The target is a hemerythrin-like domain-containing protein from Flavihumibacter.

Target sequence: MQRAEALQPLSRQHKAALMTCLLVRKGVSRQAPIATIVDFIRKSWEQDIAPHMAAEENVLLPLLNSHPKGKAFAATILRDHDLIRTSITHLPMDGTNYRLLGDIADMLEQHIRYEERIVFQEMQAFIPADTLNKLHITESSTAPVCNTYPVHFWE

Starting minibinder sequence: MSRAEKKIALAFLYEYLKGASLMEAYRKVREKFLDEDDPDEESVRKALIEIAAAIVGDGVEEIFKKV

Co-folded model of the target and the binder:
Amino acid sequence: MQRAEALQPLSRQHKAALMTCLLVRKGVSRQAPIATIVDFIRKSWEQDIAPHMAAEENVLLPLLNSHPKGKAFAATILRDHDLIRTSITHLPMDGTNYRLLGDIADMLEQHIRYEERIVFQEMQAFIPADTLNKLHITESSTAPVCNTYPVHFWE
Amino acid sequence: MSRAEKKIALAFLYEYLKGASLMEAYRKVREKFLDEDDPDEESVRKALIEIAAAIVGDGVEEIFKKV
């Protein structure tokens, strides 16, 4: 099923977030300095991921909640967002470990794939196209942190 | 921490220490404690979020001091 035009901005942001997850996992696998991986995660959160989640919570979730079939999707997305937000924002710069960093990358990836493979696919079927096309998701012109981060700890 | 919150925290810690990811532990413990006659869904969610924050920020050992 082709991705609805109204959802394409979110799917582009998901592609960047998946790259962020991959780079974190590479850093863990290579045992890169923990403080560098944490800094990368927090900068990615502040610039890219938090605004992405806010857009979903403010624009997507109300639409999902307005349809009976969408309520469970919205609840699950919000719970996933709460866990990811809490985990990233409570990361200490020096007191964490590689297991937690890997867990964060894995949970963000699992969440993104849930949205792409399940939620977006299903909602395109039960939400009328003209309603769905009224969604307005703004995108930043700024390149994501995964493309601009100066320390290539994943190499 | 209430008695109910301590039970949720211990269940989360058990799953996490046995190797579950944060998300796996969250989902499993939430499923176990969703009983409308005891802790409600919002109370379970809040407790799970608080324990996850503590694991990430303070570490598992600090949580054992509270339970």
């Amino acid at each position: 099923m082709q991705r609805a035009e109204a959802l394409q901005p979110l799917s582009r942001q998901h592609k960047a977030a998946l790259m962020t997850c991959l780079l974190v996992r590479k850093g863990v696998s290579r045992q890169a300095p923990i403080a560098t991986i944490v800094d990368f995660i927090r900068k990615s959160w502040e610039q890219d991921i938090a605004p992405h989640m806010a857009a979903e919570e403010n624009v997507l979730l109300p639409l999902l909640n307005s349809h009976p079939k969408g309520k469970a999707f919205a609840a699950t997305i919000l719970r996933d967002h709460d866990l990811i937000r809490t985990s990233i924002t409570h990361l200490p710069m020096d007191g964490t470990n590689y297991r937690l960093l890997g867990d964060i990358a894995d949970m963000l990836e699992q969440h993104i794939r849930y949205e792409e493979r399940i939620v977006f696919q299903e909602m395109q079927a039960f939400i009328p196209a003209d309603t769905l096309n009224k969604l307005h998701i703004t995108e930043s012109s700024t390149a994501p942190v995964c493309n601009t981060y100066p320390v290539h700890f994943w190499e | 921490m209430s008695r109910a919150e301590k039970k949720i925290a211990l269940a989360f810690l058990y799953e996490y220490l046995k190797g579950a990811s944060l998300m796996e532990a969250y989902r499993k413990v939430r499923e176990k404690f969703l009983d409308e006659d005891d802790p409600d869904e919002e109370s379970v969610r809040k407790a799970l979020i608080e324990i996850a924050a503590a694991i990430v920020g303070d570490g598992v050992e600090e949580i054992f001091k509270k339970v």

All structures and binding outcomes here are computed predictions, not measurements.

The first trial makes the swap L22R in the binder's second helix, where Leu22 rests against the target's Leu100, Asp103 and Met107. Against the baseline (the best design so far, here the starting one), the variant loses heavily on predicted affinity. It has no reliable bound position, probably because this largely nonpolar patch accommodates a charge poorly.

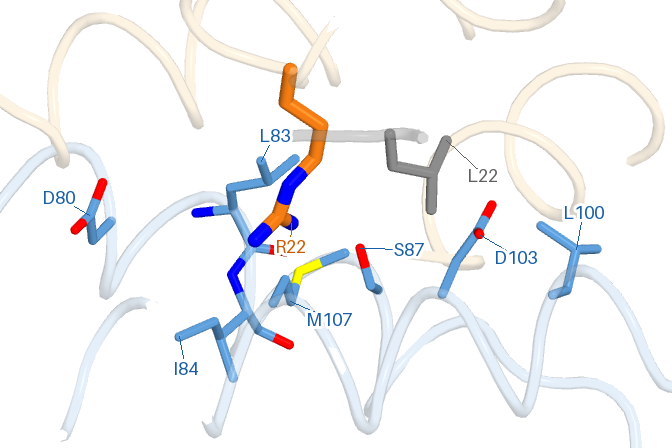
L22R, overlaid on the earlier design's pose, with the old side chain gray, the new one orange and target residues, including Leu100, Asp103 and Met107, blue. Only one of the repeated predictions is pictured each time, with dashes for its possible hydrogen bonds; the description keeps to bonds found in a majority of the models.

Y26F removes the hydroxyl from a second-helix tyrosine that leans on the target's Leu83. The variant looks like a far worse binder than the baseline in the prediction. Phe26 meets target Arg79 and Leu83, but binder Met23 leaves that leucine, and binder Arg27 loses its salt bridge to target Asp80. The hydroxyl may help seat the helix.

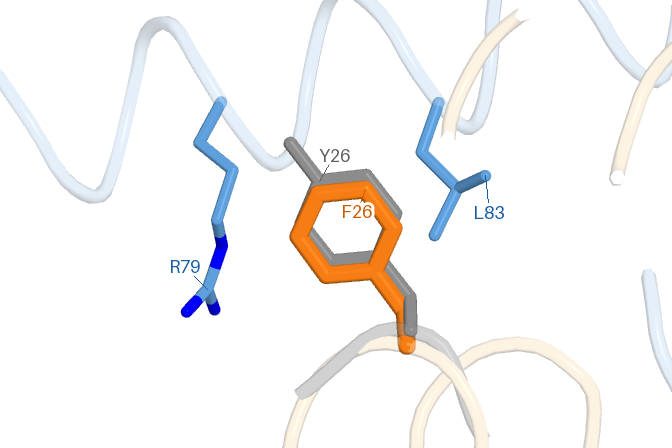
Y26F beside target Arg79 and Leu83.

The next trial pairs R30G with G57L. Arg30, in the second helix, lies against the target's like-charged Arg79, while Gly57, in the third, grazes target His90 and Pro92. The pair is predicted to leave a much poorer binder than the baseline. Gly30 makes no lasting contact and Leu57 only brushes His90. Binder Leu34 reaches Arg79, but binder Tyr16 and Ala20 lose their backbone hydrogen bonds to target Arg99. Either swap could be responsible.

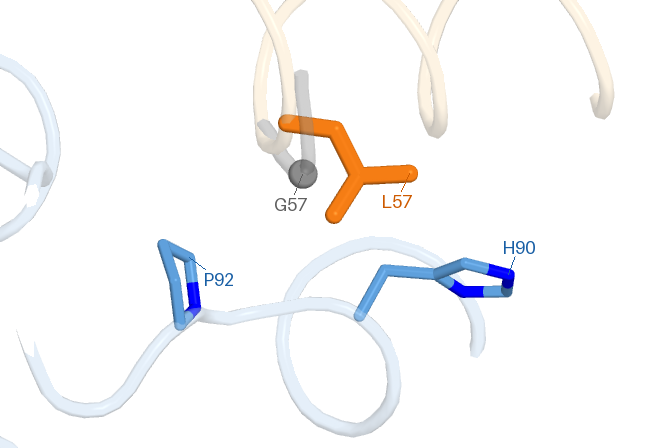
G57L beside target His90 and Pro92.

E41D and A53P both alter the third helix, where Glu41 skims target Arg79 and Ala53 sits against target His90. Together they leave the modelled hold far looser than the baseline's, and no convincing complex forms. Proline, which disrupts helical hydrogen bonding, is the likelier cause, although it is not tested alone.

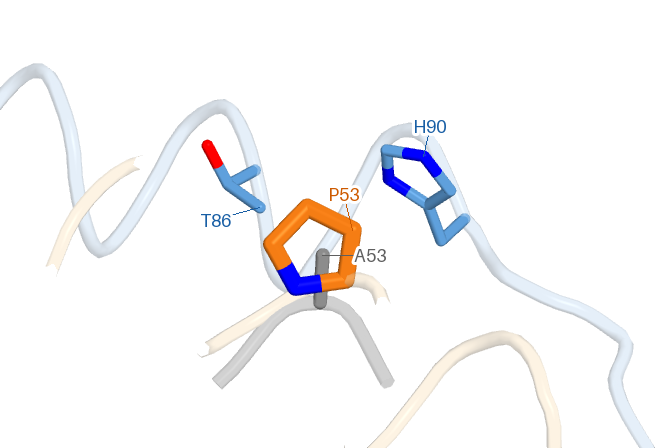
A53P beside target Thr86 and His90.

G57A adds a methyl group where glycine grazes target His90 and Pro92. Against the baseline, the variant wins on predicted affinity and is carried forward. Ala57 touches the same residues just as lightly, so contacts do not explain the gain. Alanine may simply steady the helix better than glycine.

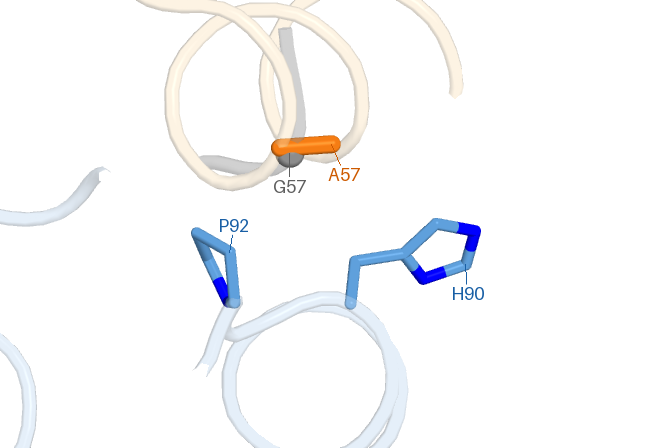
G57A beside target His90 and Pro92.

A53G removes the methyl group lying against target His90. The variant is modelled as neither a better nor a worse binder than the new baseline, and is not kept. Gly53 only brushes target Thr86 and His90, but binder Ala57 now settles onto that histidine, perhaps compensating.

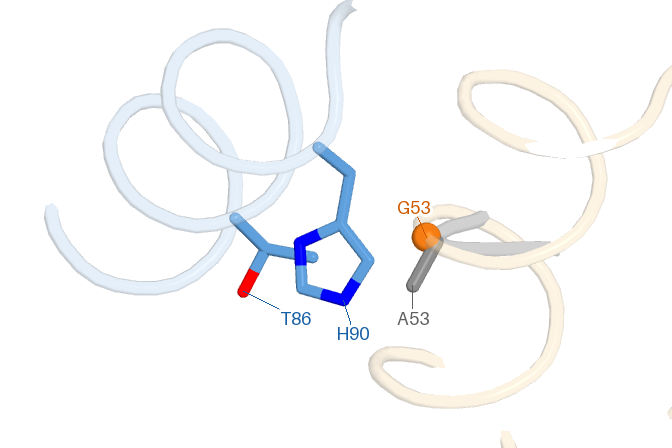
A53G beside target Thr86 and His90.

Y16R and M23L come together. Tyr16, in the first helix, rests on target Arg99 and shares a backbone hydrogen bond with it; Met23, in the second, contacts target Asp80, Leu83 and Met107. Against the baseline, the swaps are predicted to give a far poorer binder. Arg16 forms a salt bridge with target Asp103 but sits near the positive Arg99, and Leu23 trades Leu83 for target Gln110 and His111. Despite new hydrogen bonds elsewhere, binder Ala20 loses its bond to Arg99 and binder Leu22 leaves target Leu100 and Asp103, suggesting a less favorable seating.

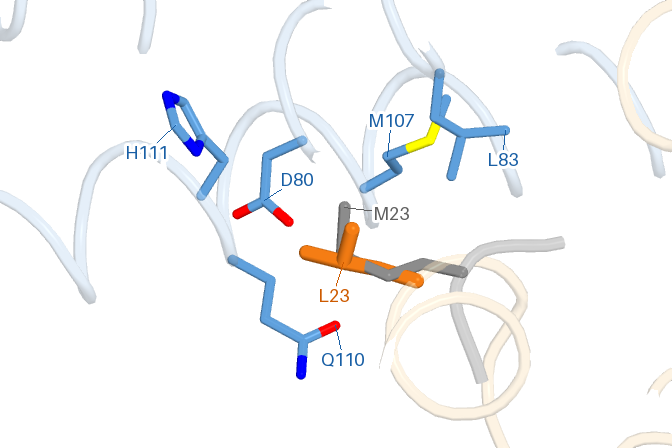
M23L among target Asp80, Leu83, Met107, Gln110 and His111.

R30H replaces the binder arginine lying against target Arg79. It leaves the computed hold looser than the baseline's, even though His30 hydrogen-bonds to Arg79 and the like-charge pairing is gone. The long arginine's packing may be worth more than its charge costs.

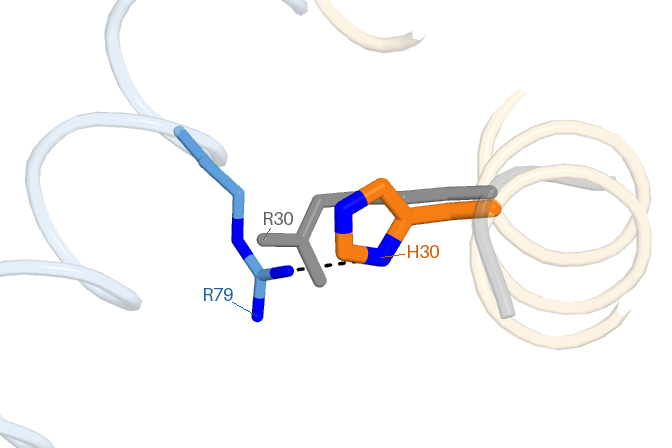
R30H beside target Arg79.

Y16A removes the binder's aromatic ring at target Arg99. Against the baseline, the variant loses badly on predicted affinity, with no dependable placement on the target. Since alanine can still make backbone hydrogen bonds, the tyrosine side chain itself appears to matter.

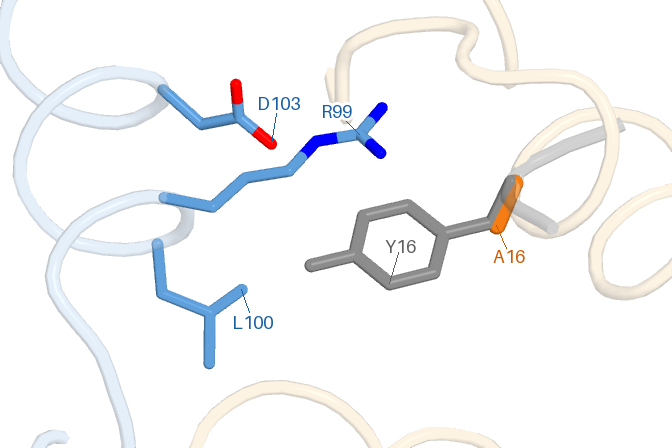
Y16A beside target Arg99, Leu100 and Asp103.

Y16V and M23I change the tyrosine at target Arg99 and the methionine spanning target Asp80, Leu83 and Met107. In the prediction, this looks like a much worse binder than the baseline, and its docking is uncertain. Losing the ring could suffice, though both new residues also branch near the backbone, which helices tend to disfavor.

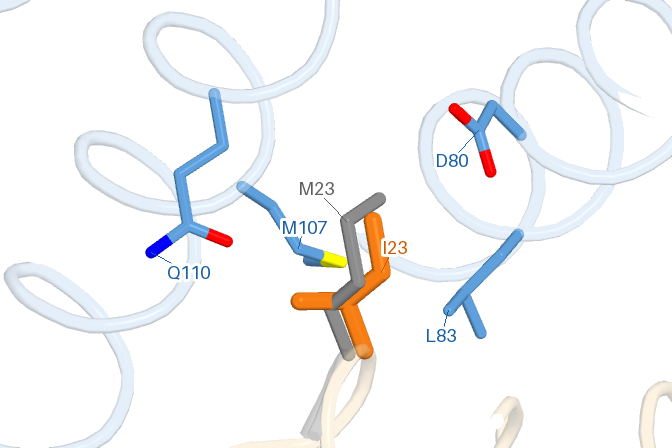
M23I among target Asp80, Leu83, Met107 and Gln110.

R27F and R30K alter the second helix, where Arg27 forms a salt bridge with target Asp80 and Arg30 lies on target Arg79. The pair is predicted to bind far more poorly than the baseline. No trustworthy bound arrangement emerges. Phenylalanine cannot replace the polar link to Asp80, but the lysine may share the blame.

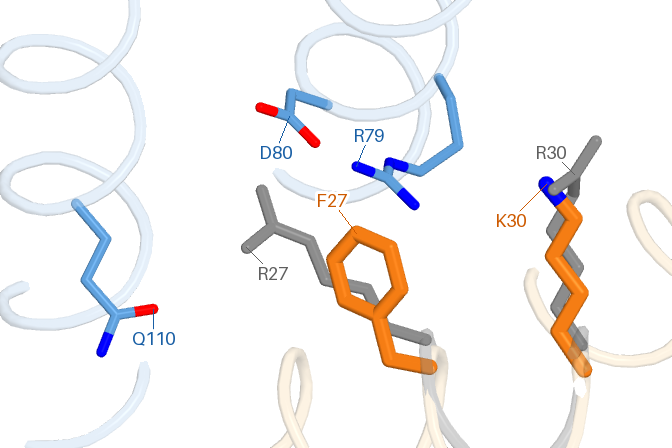
R27F and R30K beside target Arg79, Asp80 and Gln110.

R30W again replaces the neighbor of target Arg79, while I49R replaces a third-helix isoleucine nestled against target Asp82, Leu83 and Thr86. The swaps leave the expected hold much looser than the baseline's. Trp30 still covers Arg79, but Arg49 retains only Asp82, without a salt bridge. Lost nonpolar packing plausibly contributes, as may the loss of Arg30.

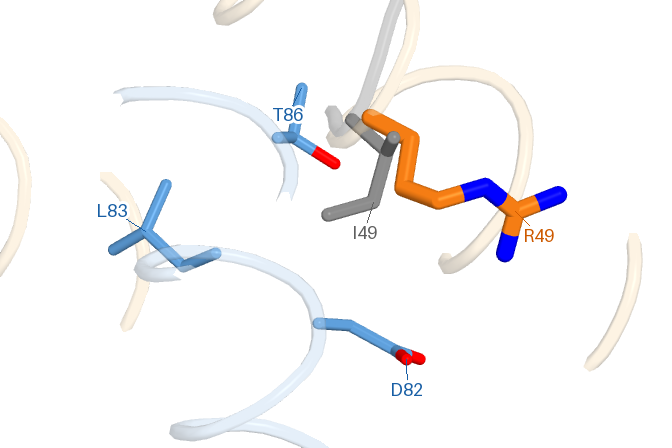
I49R beside target Asp82, Leu83 and Thr86.

L22H and A57L change the leucine on target Leu100, Asp103 and Met107 and the alanine skimming target His90 and Pro92. Against the baseline, the variant loses by a wide margin on predicted affinity and cannot be placed with confidence. As with L22R, a polar residue may suit position 22 poorly, though the bulkier Leu57 could also interfere.

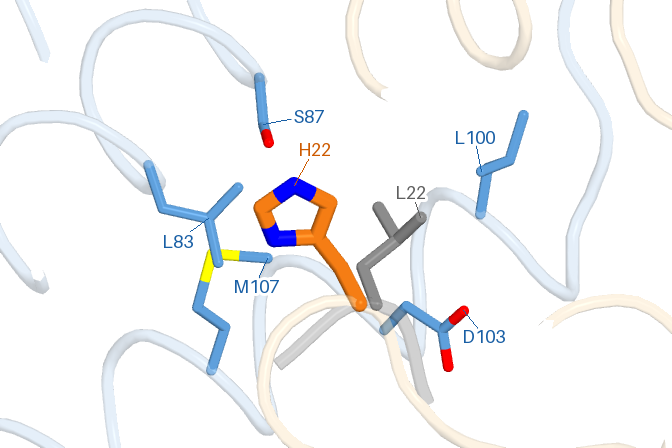
L22H, overlaid on the earlier design's pose, near target Leu100, Asp103 and Met107.

R27Q replaces the salt-bridge partner of target Asp80, and A52L enlarges a third-helix alanine that scarcely reaches target Leu83. The modelled variant looks like a worse binder than the baseline. Leu52 fits against target Leu83 and Thr86, but binder Ile49 loses Thr86, and Gln27 merely grazes target Gln110. The added packing may not repay the lost link to Asp80.

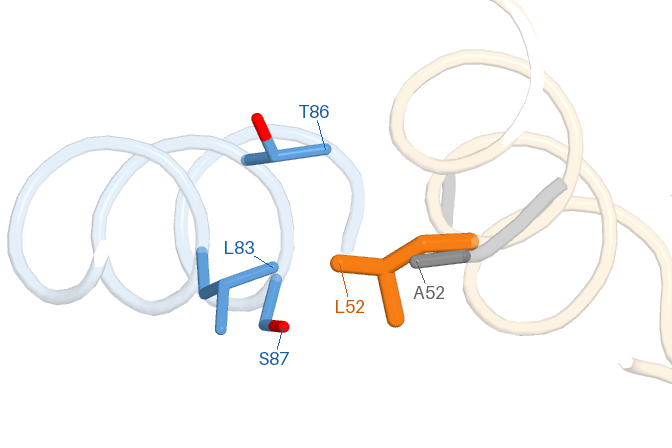
A52L beside target Leu83, Thr86 and Ser87.

R27Y also replaces the partner of target Asp80, and comes with E41K, at a binder glutamate that has no lasting target contact in the baseline. The pair is predicted to make a better binder than the baseline, and both swaps are carried forward. Tyr27 lies against target Arg79 and hydrogen-bonds to it and to Asp80, while Lys41 stays out of steady contact. Binder Tyr16 and the Leu22 backbone gain hydrogen bonds to target Asp103, although Leu22 leaves target Leu100 and binder Arg45 loses its salt bridge to target Asp82. Tyrosine may succeed by combining a ring with a polar tip, as neither phenylalanine nor glutamine does, but the swaps are not tested separately.

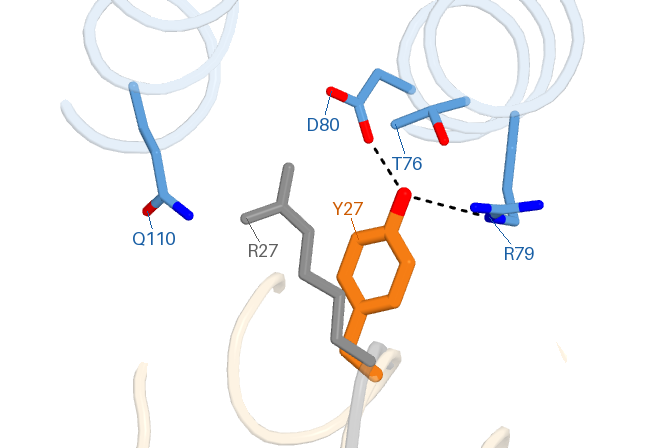
R27Y among target Thr76, Arg79, Asp80 and Gln110.

P39L, in a binder loop, and R45H, in the third helix, replace residues with no persistent target contact in the new baseline. They leave the predicted hold about as it was and are not kept. Leu39 makes no steady contact, while His45 rests on target Arg79 and Asp82 and hydrogen-bonds to the latter. That gain may be offset by the loss of the hydrogen bonds to target Asp103 and from binder Tyr27 to Arg79.

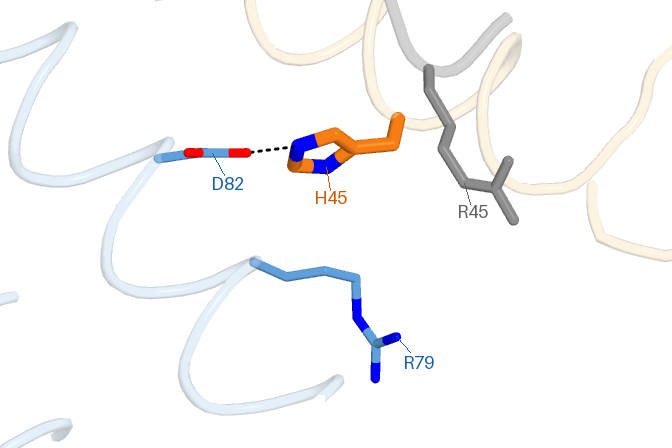
R45H beside target Arg79 and Asp82.

The best design overall carries R27Y, E41K and G57A, and is predicted to bind far better than the start, with a confidently modelled interface.

Final sequence: MSRAEKKIALAFLYEYLKGASLMEAYYKVREKFLDEDDPDKESVRKALIEIAAAIVADGVEEIFKKV

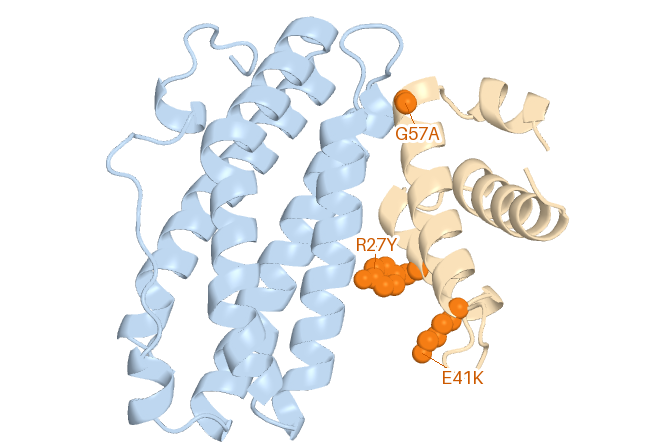
The final complex, with the target pale blue, the binder pale orange and the side chains changed by R27Y, E41K and G57A as orange spheres.

For this target, the predictions favor a nonpolar center: binder Leu22 and Met23 against target Met107, and binder Met23, Tyr26 and Ile49 around target Leu83, with Tyr26 keeping its hydroxyl. Binder Ala53 and the untested Val56 extend this surface to target His90. At the charged edges, they favor side chains that can both pack and make polar contacts: binder Tyr16 at target Arg99 and Asp103, and binder Tyr27, introduced alongside Lys41, at target Arg79 and Asp80. Binder Arg30 is best retained despite its like-charged neighbor, and alanine is the preferred residue among those tried at binder position 57.

The predictions disfavor a charge at binder position 22 and the loss of the ring at 16. Less certainly, because the evidence comes from paired swaps, they argue against histidine at 22, replacing Met23, arginine at 49, proline at 53 and leucine at 57.